Q: The target is an ABM domain-containing protein.

Target sequence: MTTISTPATIIIAGRVFLPPEQVRDYLADAQALYPIGEANPGARLISFGLDDEAAGVVTILEHFGSQEAQDRHFSHPDVVAFLTKWSPLMRNEVLKFDASNERNPTEA

Starting minibinder: MKITVIFWGDFVIVKFGDDYYIVRLDGPIPEELKEELKKLDDEEEAVELLKEYAEKNGVPYKITKR

Predicted complex (target, then binder):
Amino acid sequence: MTTISTPATIIIAGRVFLPPEQVRDYLADAQALYPIGEANPGARLISFGLDDEAAGVVTILEHFGSQEAQDRHFSHPDVVAFLTKWSPLMRNEVLKFDASNERNPTEA
Amino acid sequence: MKITVIFWGDFVIVKFGDDYYIVRLDGPIPEELKEELKKLDDEEEAVELLKEYAEKNGVPYKITKR
């Protein structure tokens, strides 16, 4: 017997490109978004990582337990304000994945 | 005058002054449509354009106004 109704989780992964002199300000502003993610029951991971400051590159990784969780995050006014501020200065290359079969990577 | 249109993954934020809409489209947005959206000066027209596109092309969507 096979069950096929398991909902996928959502992973957002990729990079944002900014003028190098603004990367630190971007990351500092992004720190204000972490409490918003911690307050959202379905936000499993929200991470902005410095990749290459001289090239203006930041790595984005986000993991949501459902589409509703992602919707809640991106409808938050502080998230909207963050994107509004940075949109004129950034280019993004991020992808969205439906994820399933979550497991400890050392199990196989 | 113009609206601000922000694309982040599936999300399109359409903002004019203090009003904004968050539009999620479960499908790709043609580059021509993105350029048309950026030329509009009324956020409700922009949201209607996104909705019309999504409905004509069978793309699921969700609209939230803030």

A: Every structure and binding outcome here is predicted by computation, not measured.

Q: The first trial is Ile6Val + Thr64Ile. On the binder's first strand, Ile6 rests against target Leu83 and Thr84, while Thr64, on its fourth, has no stable partner. How does this look for binding?

A: Promising: predicted binding improves, and this becomes the incumbent, the design that further swaps build on. Val6 meets target Ser87, and Ile64 reaches target Ser75. Either the trimmed side chain or the added contact could be responsible.

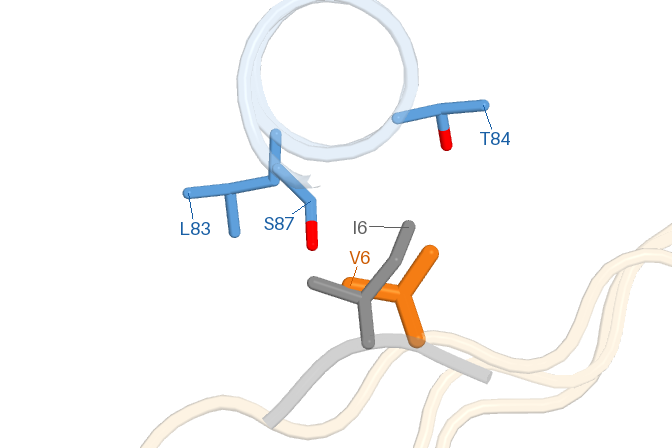
Ile6Val beside target Leu83, Thr84 and Ser87, with the old side chain gray, the new one orange and target residues blue. Throughout, dashed lines are the polar contacts of just the one model drawn; some don't hold up in repeat predictions, and the text doesn't count them.

Q: Binder Trp8, on the first strand, touches target Val16, Phe74, Leu83, Met90 and Asn92; the adjoining loop's Gly9 makes no lasting contact. Is Trp8Phe + Gly9Ala likely to gain or lose affinity?

A: It is predicted to gain, and both swaps are kept. Phe8 sits against target Phe74, Leu83, Asn92 and Val94, and Ala9 against target Ile12. Binder Asp10 adds a hydrogen bond to target Gln70. The smaller ring may fit more comfortably, or the new methyl may cover hydrophobic surface.

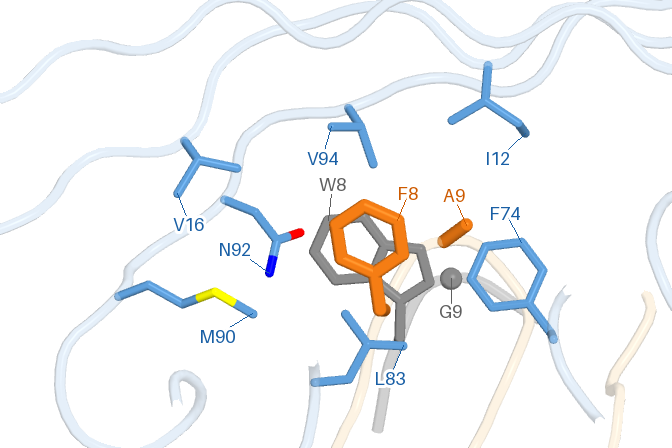
Trp8Phe + Gly9Ala among target Ile12, Val16, Phe74, Leu83, Met90, Asn92 and Val94.

Q: On the binder's middle strands, Phe11 contacts target Gln70, Asp71 and Phe74, and Ile22 contacts target Ser75. Would Phe11Val + Ile22Val improve on the incumbent?

A: Yes, a predicted improvement, so it takes over. Val11 retains target Phe74, and Val22 target Ser75. Binder Lys15 now reaches target Val80, while binder Ile64 and Arg66 engage Ser75. Smaller side chains may let the sheet settle closer to the target's helices.

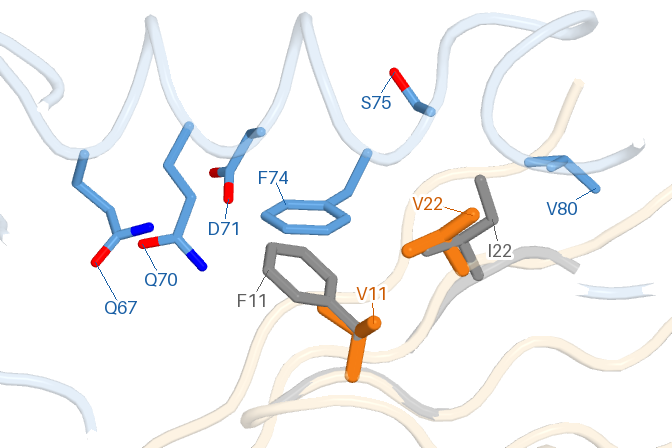
Phe11Val + Ile22Val with target Gln70, Asp71, Phe74 and Ser75.

Q: Phe16Lys + Asp42Ser + Glu43Met + Tyr53Phe alters the binder's second strand, a loop and its second helix, all off the interface. How does binding look?

A: Better in the prediction, and all four carry forward. None of the new residues engages the target either, so the contacts leave the gain unexplained.

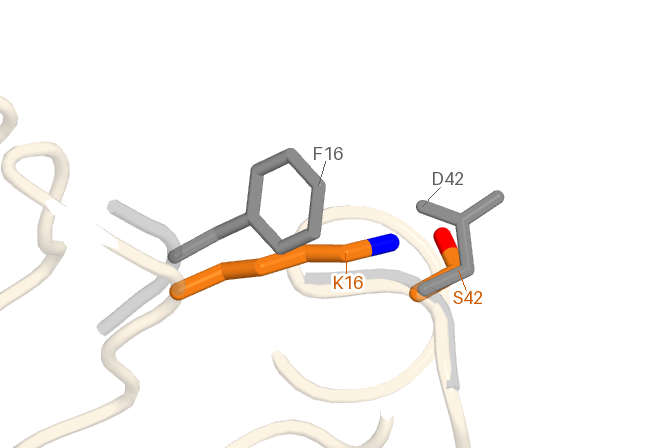
Phe16Lys + Asp42Ser, with no target residue near enough to draw.

Q: Binder loop residue Asp10 forms a salt bridge with target Lys96 and a hydrogen bond with target Gln70. Binder Ile64 lies against target Asp71 and Ser75. Should Asp10Phe + Ile64Pro gain or lose affinity?

A: A large loss is predicted, and the incumbent stays. Phe10 touches target Ile12, Gln70 and Phe74 but forfeits both polar links, and Pro64 only grazes Ser75. Binder Val6 and Phe8 lose some packing too. The missing charge could be responsible, as could proline, which lacks the backbone NH used in strand pairing.

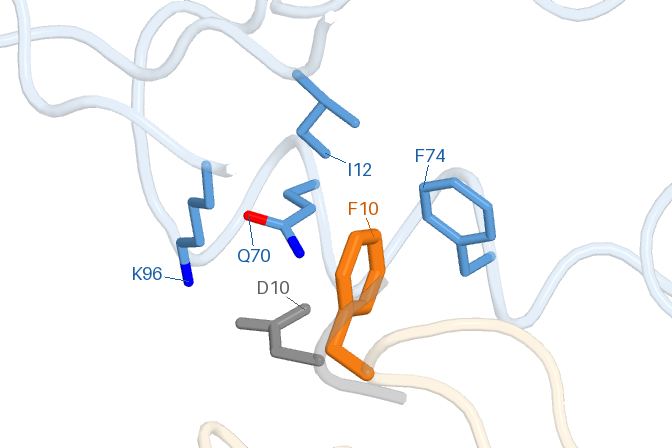
Asp10Phe with target Ile12, Gln70, Phe74 and Lys96.

Q: Binder Leu25, on the third strand, and Leu49, on the second helix, have no regular target partners. Would Leu25Ile + Leu49Lys be an improvement?

A: No, it is modelled as a lateral change and is not kept. Both positions stay off the interface, and a new contact between binder Val22 and target Phe74 brings no evident benefit.

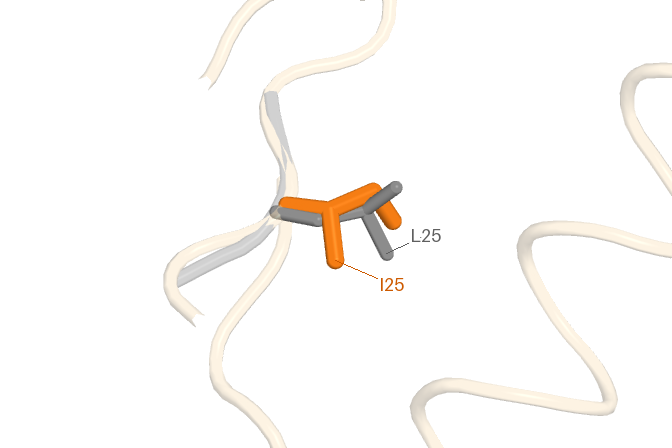
Leu25Ile, with no target residue close enough to show.

Q: Next is Phe7Gln + Ala9Thr + Tyr20Ile + Arg24Asp. Binder Phe7 makes a backbone hydrogen bond to target Asn92, and Ala9 touches target Ile12. On the binder's third strand, Tyr20 hydrogen-bonds to target Ser75's backbone and covers Pro77 and Val80, while Arg24 meets target Gln67 and salt-bridges Asp71. What is the outlook?

A: Poor; predicted binding deteriorates sharply. Gln7 loses the backbone bond, Thr9 shifts to target Val94, and Ile20 keeps only Val80. Asp24 hydrogen-bonds to Gln67 but puts a negative charge beside Asp71. Repulsion is plausible, though four simultaneous swaps obscure the cause.

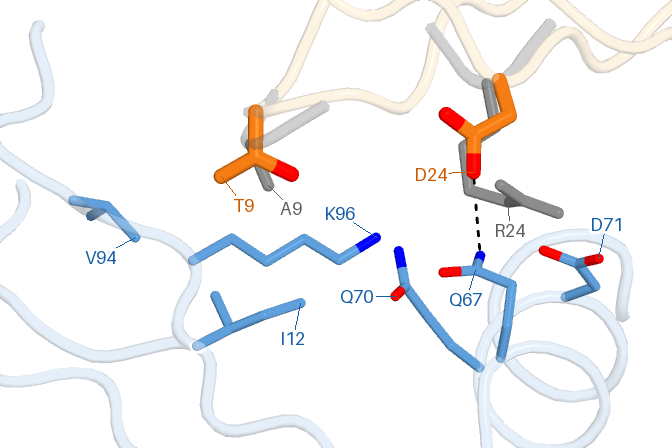
Arg24Asp + Ala9Thr with target Ile12, Gln67, Asp71 and Val94.

Q: Arg24Tyr + Ile64Val replaces the binder arginine paired with target Asp71 and the isoleucine against target Asp71 and Ser75. Is affinity likely to rise or fall?

A: It is expected to fall steeply, so the incumbent remains. Tyr24 touches target Gln70 and hydrogen-bonds to Asp71, while Val64 scarcely reaches Ser75. A neutral hydrogen bond may be a poor substitute for the salt bridge, and shortening position 64 may cost packing.

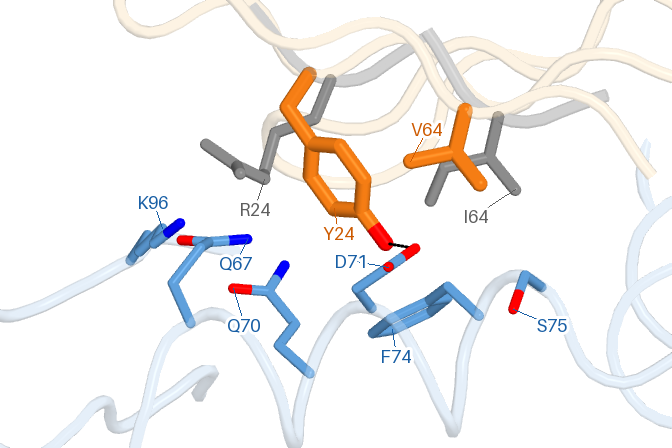
Arg24Tyr + Ile64Val with target Gln67, Gln70, Asp71 and Ser75.

Q: Binder Tyr20 spans target Ser75, Pro77 and Val80, and Arg24 holds target Gln67 and Asp71. Would Tyr20Asn + Arg24Gln make a better design?

A: No, a major predicted setback. Asn20 just brushes Val80, Gln24 hardly meets the arginine's partners, and binder Lys15 loses Val80. These shorter, neutral amides probably cannot supply the ring's surface or the arginine's reach and charge.

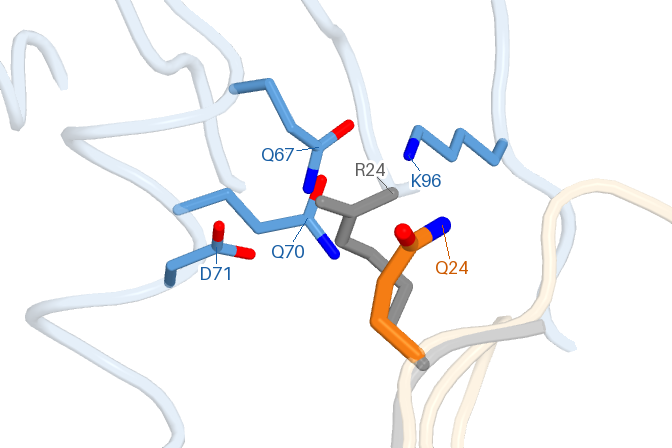
Arg24Gln with target Gln67, Gln70, Asp71 and Lys96.

Q: Binder Phe7 bonds through its backbone to target Asn92, and Asp10 engages target Gln70 and Lys96. How does Phe7Tyr + Asp10Tyr look?

A: Poor, with far weaker computed binding. Tyr7 preserves the backbone bond, but Tyr10 merely leans on Lys96, without the salt bridge or the Gln70 bond. That suggests position 10 is the trouble; a new bridge from binder Asp26 to Lys96 apparently cannot compensate.

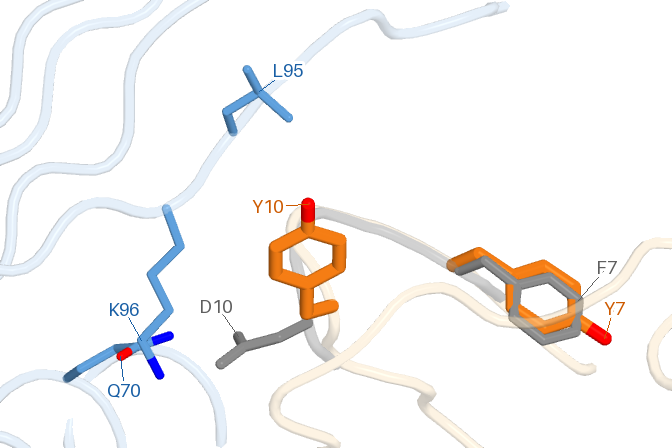
Asp10Tyr + Phe7Tyr with target Gln70, Leu95 and Lys96.

Q: The incumbent's terminal residues, Met1 and Arg66, have no consistent hold on the target. Does Met1Ser + Arg66Asn stand to gain or lose affinity?

A: A gain is predicted, making this the new incumbent. Neither replacement settles against the target, so the contacts offer no reason.

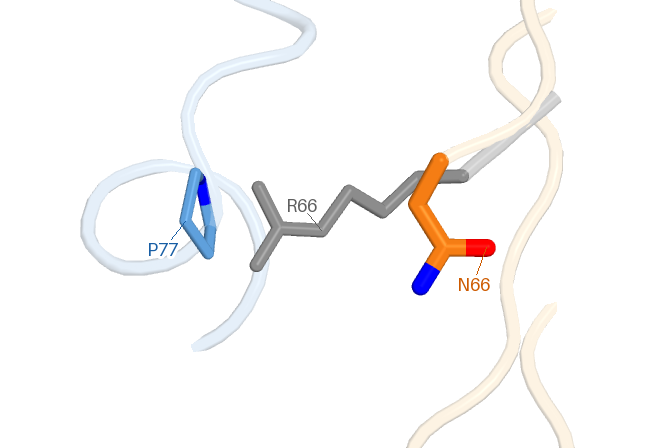
Arg66Asn near target Pro77.

Q: Binder Val6 touches target Leu83 and Ser87, and Phe8 touches target Phe74, Leu83, Asn92 and Val94. Would restoring the starting residues with Val6Ile + Phe8Trp help?

A: No, it is a predicted setback. Ile6 adds target Thr84, and Trp8 adds target Val16, Ile60 and Met90. Touching more residues need not mean fitting better: the combined bulk may crowd this patch.

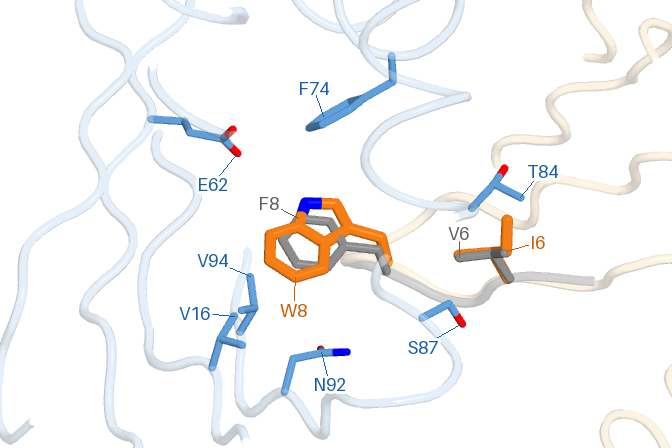
Phe8Trp + Val6Ile with target Val16, Phe74, Thr84, Ser87, Asn92 and Val94.

Q: Tyr20Glu + Arg24Val replaces the binder's ring over target Ser75, Pro77 and Val80 and its link to target Gln67 and Asp71. How does binding fare?

A: Badly; it drops greatly in the prediction. Glu20 retains only Val80, and Val24 makes just glancing contact. Binder Asn66 gains a hydrogen bond to Ser75's backbone, but losing the ring, the salt bridge or both probably outweighs it.

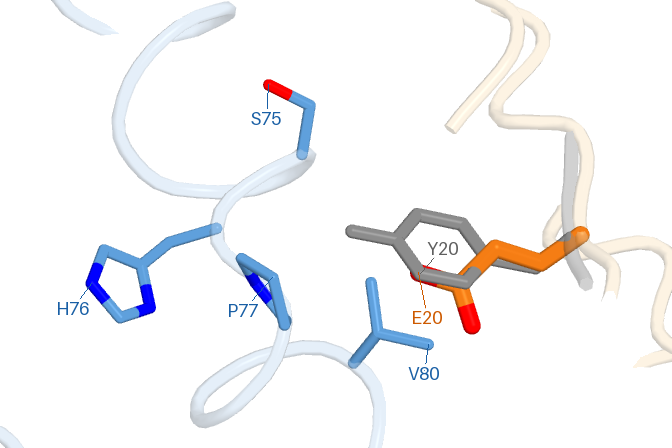
Tyr20Glu with target Ser75, His76, Pro77 and Val80.

Q: Leu49 and Lys51, on the binder's second helix, lie outside the interface. Is Leu49Lys + Lys51Arg likely to gain or lose affinity?

A: Likely neither; predicted affinity holds, and the incumbent stays. The new residues find no target partners, which fits that indifference.

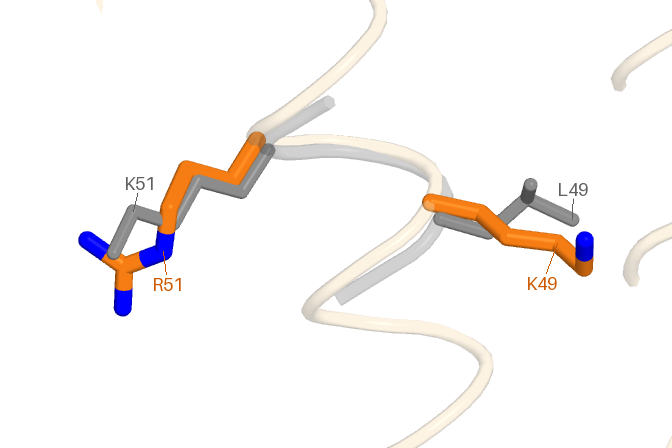
Leu49Lys + Lys51Arg, with no target residue within drawing distance.

Q: Binder Asp10 pairs with target Lys96 and Gln70, while Lys15, on the second strand, lies along target Val80 and Thr84. Would Asp10Lys + Lys15Arg beat the incumbent?

A: No, the modelled setback is severe. Lys10 disengages, Arg15 only skims target Val80, Ala81 and Thr84, and binder Phe7 loses its backbone bond. Reversing the charge beside Lys96 is the likelier cause, given the other Asp10 replacements, though Arg15 may contribute.

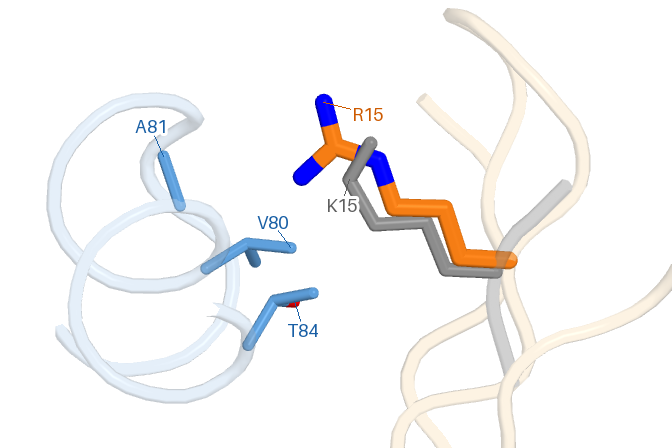
Lys15Arg with target Val80, Ala81 and Thr84.

Q: Binder Phe8 nestles among target Phe74, Leu83, Asn92 and Val94, and Lys15 meets target Val80 and Thr84. How does Phe8Tyr + Lys15Glu look?

A: Unremarkable, with predicted binding about the same, so it is not adopted. Tyr8 keeps the same partners, and Glu15 keeps Thr84. The site seems to accommodate a hydroxyl, and position 15 appears not to need a positive charge.

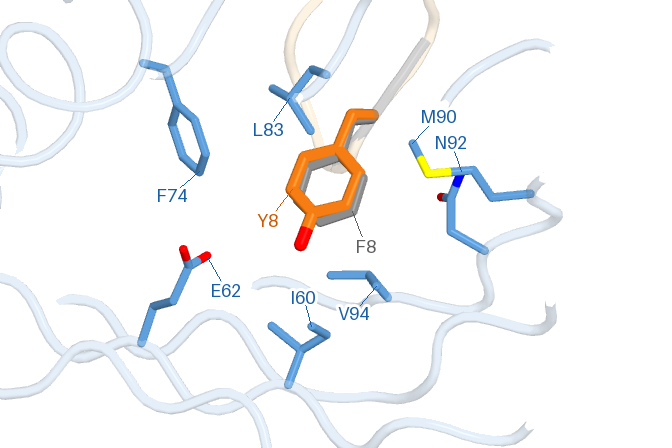
Phe8Tyr with target Phe74, Leu83, Asn92 and Val94.

Q: Binder Val6 rests on target Leu83 and Ser87, and Phe7 has its backbone bond to target Asn92. Should Val6Thr + Phe7Tyr raise or lower affinity?

A: Probably neither; computed affinity is similar, and the incumbent stands. Thr6 keeps both partners, perhaps because it is shaped like valine. Tyr7 only brushes Ser87 and Asn92, suggesting the backbone bond is dispensable here.

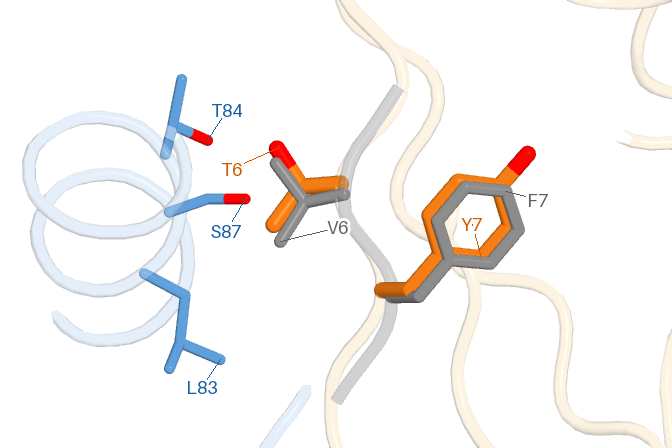
Val6Thr + Phe7Tyr with target Leu83, Thr84 and Ser87.

Q: Which design comes out best overall?

A: The one carrying Met1Ser + Ile6Val + Trp8Phe + Gly9Ala + Phe11Val + Phe16Lys + Ile22Val + Asp42Ser + Glu43Met + Tyr53Phe + Thr64Ile + Arg66Asn. It is predicted to bind far better than the start, with a confidently modelled interface.

Final sequence: SKITVVFFADVVIVKKGDDYYVVRLDGPIPEELKEELKKLDSMEEAVELLKEFAEKNGVPYKIIKN

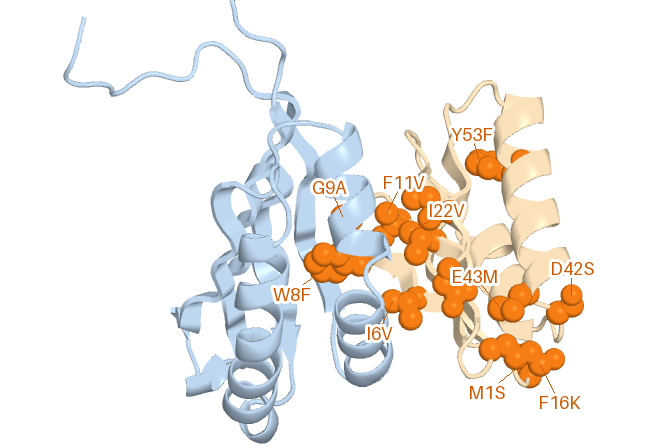
The final complex, with the target pale blue, the binder pale orange and side chains that differ from the start as orange spheres.

Q: What does this target want from a binder?

A: The predictions favor a sheet of modestly sized side chains against target Phe74, Ser75, Val80 and Leu83. On the binder, that means valine or threonine at 6, phenylalanine or tyrosine at 8, valines at 11 and 22, and isoleucine at 64, with Ala9 reaching target Ile12.

They also favor polar anchors around that patch: binder Asp10 for target Lys96 and Gln70, binder Arg24 for target Asp71, and binder Tyr20 for target Ser75's backbone and Pro77. Binder Ile13 covers target Val80 and Leu83, and binder Lys62 also bridges to Asp71, though neither is varied.

The predictions disfavor restoring bulk at 6 and 8 together, and every variant replacing Asp10, Tyr20 or Arg24 fares far worse. Because swaps always come in groups, and Tyr20 changes only alongside Arg24, each position's share remains an inference.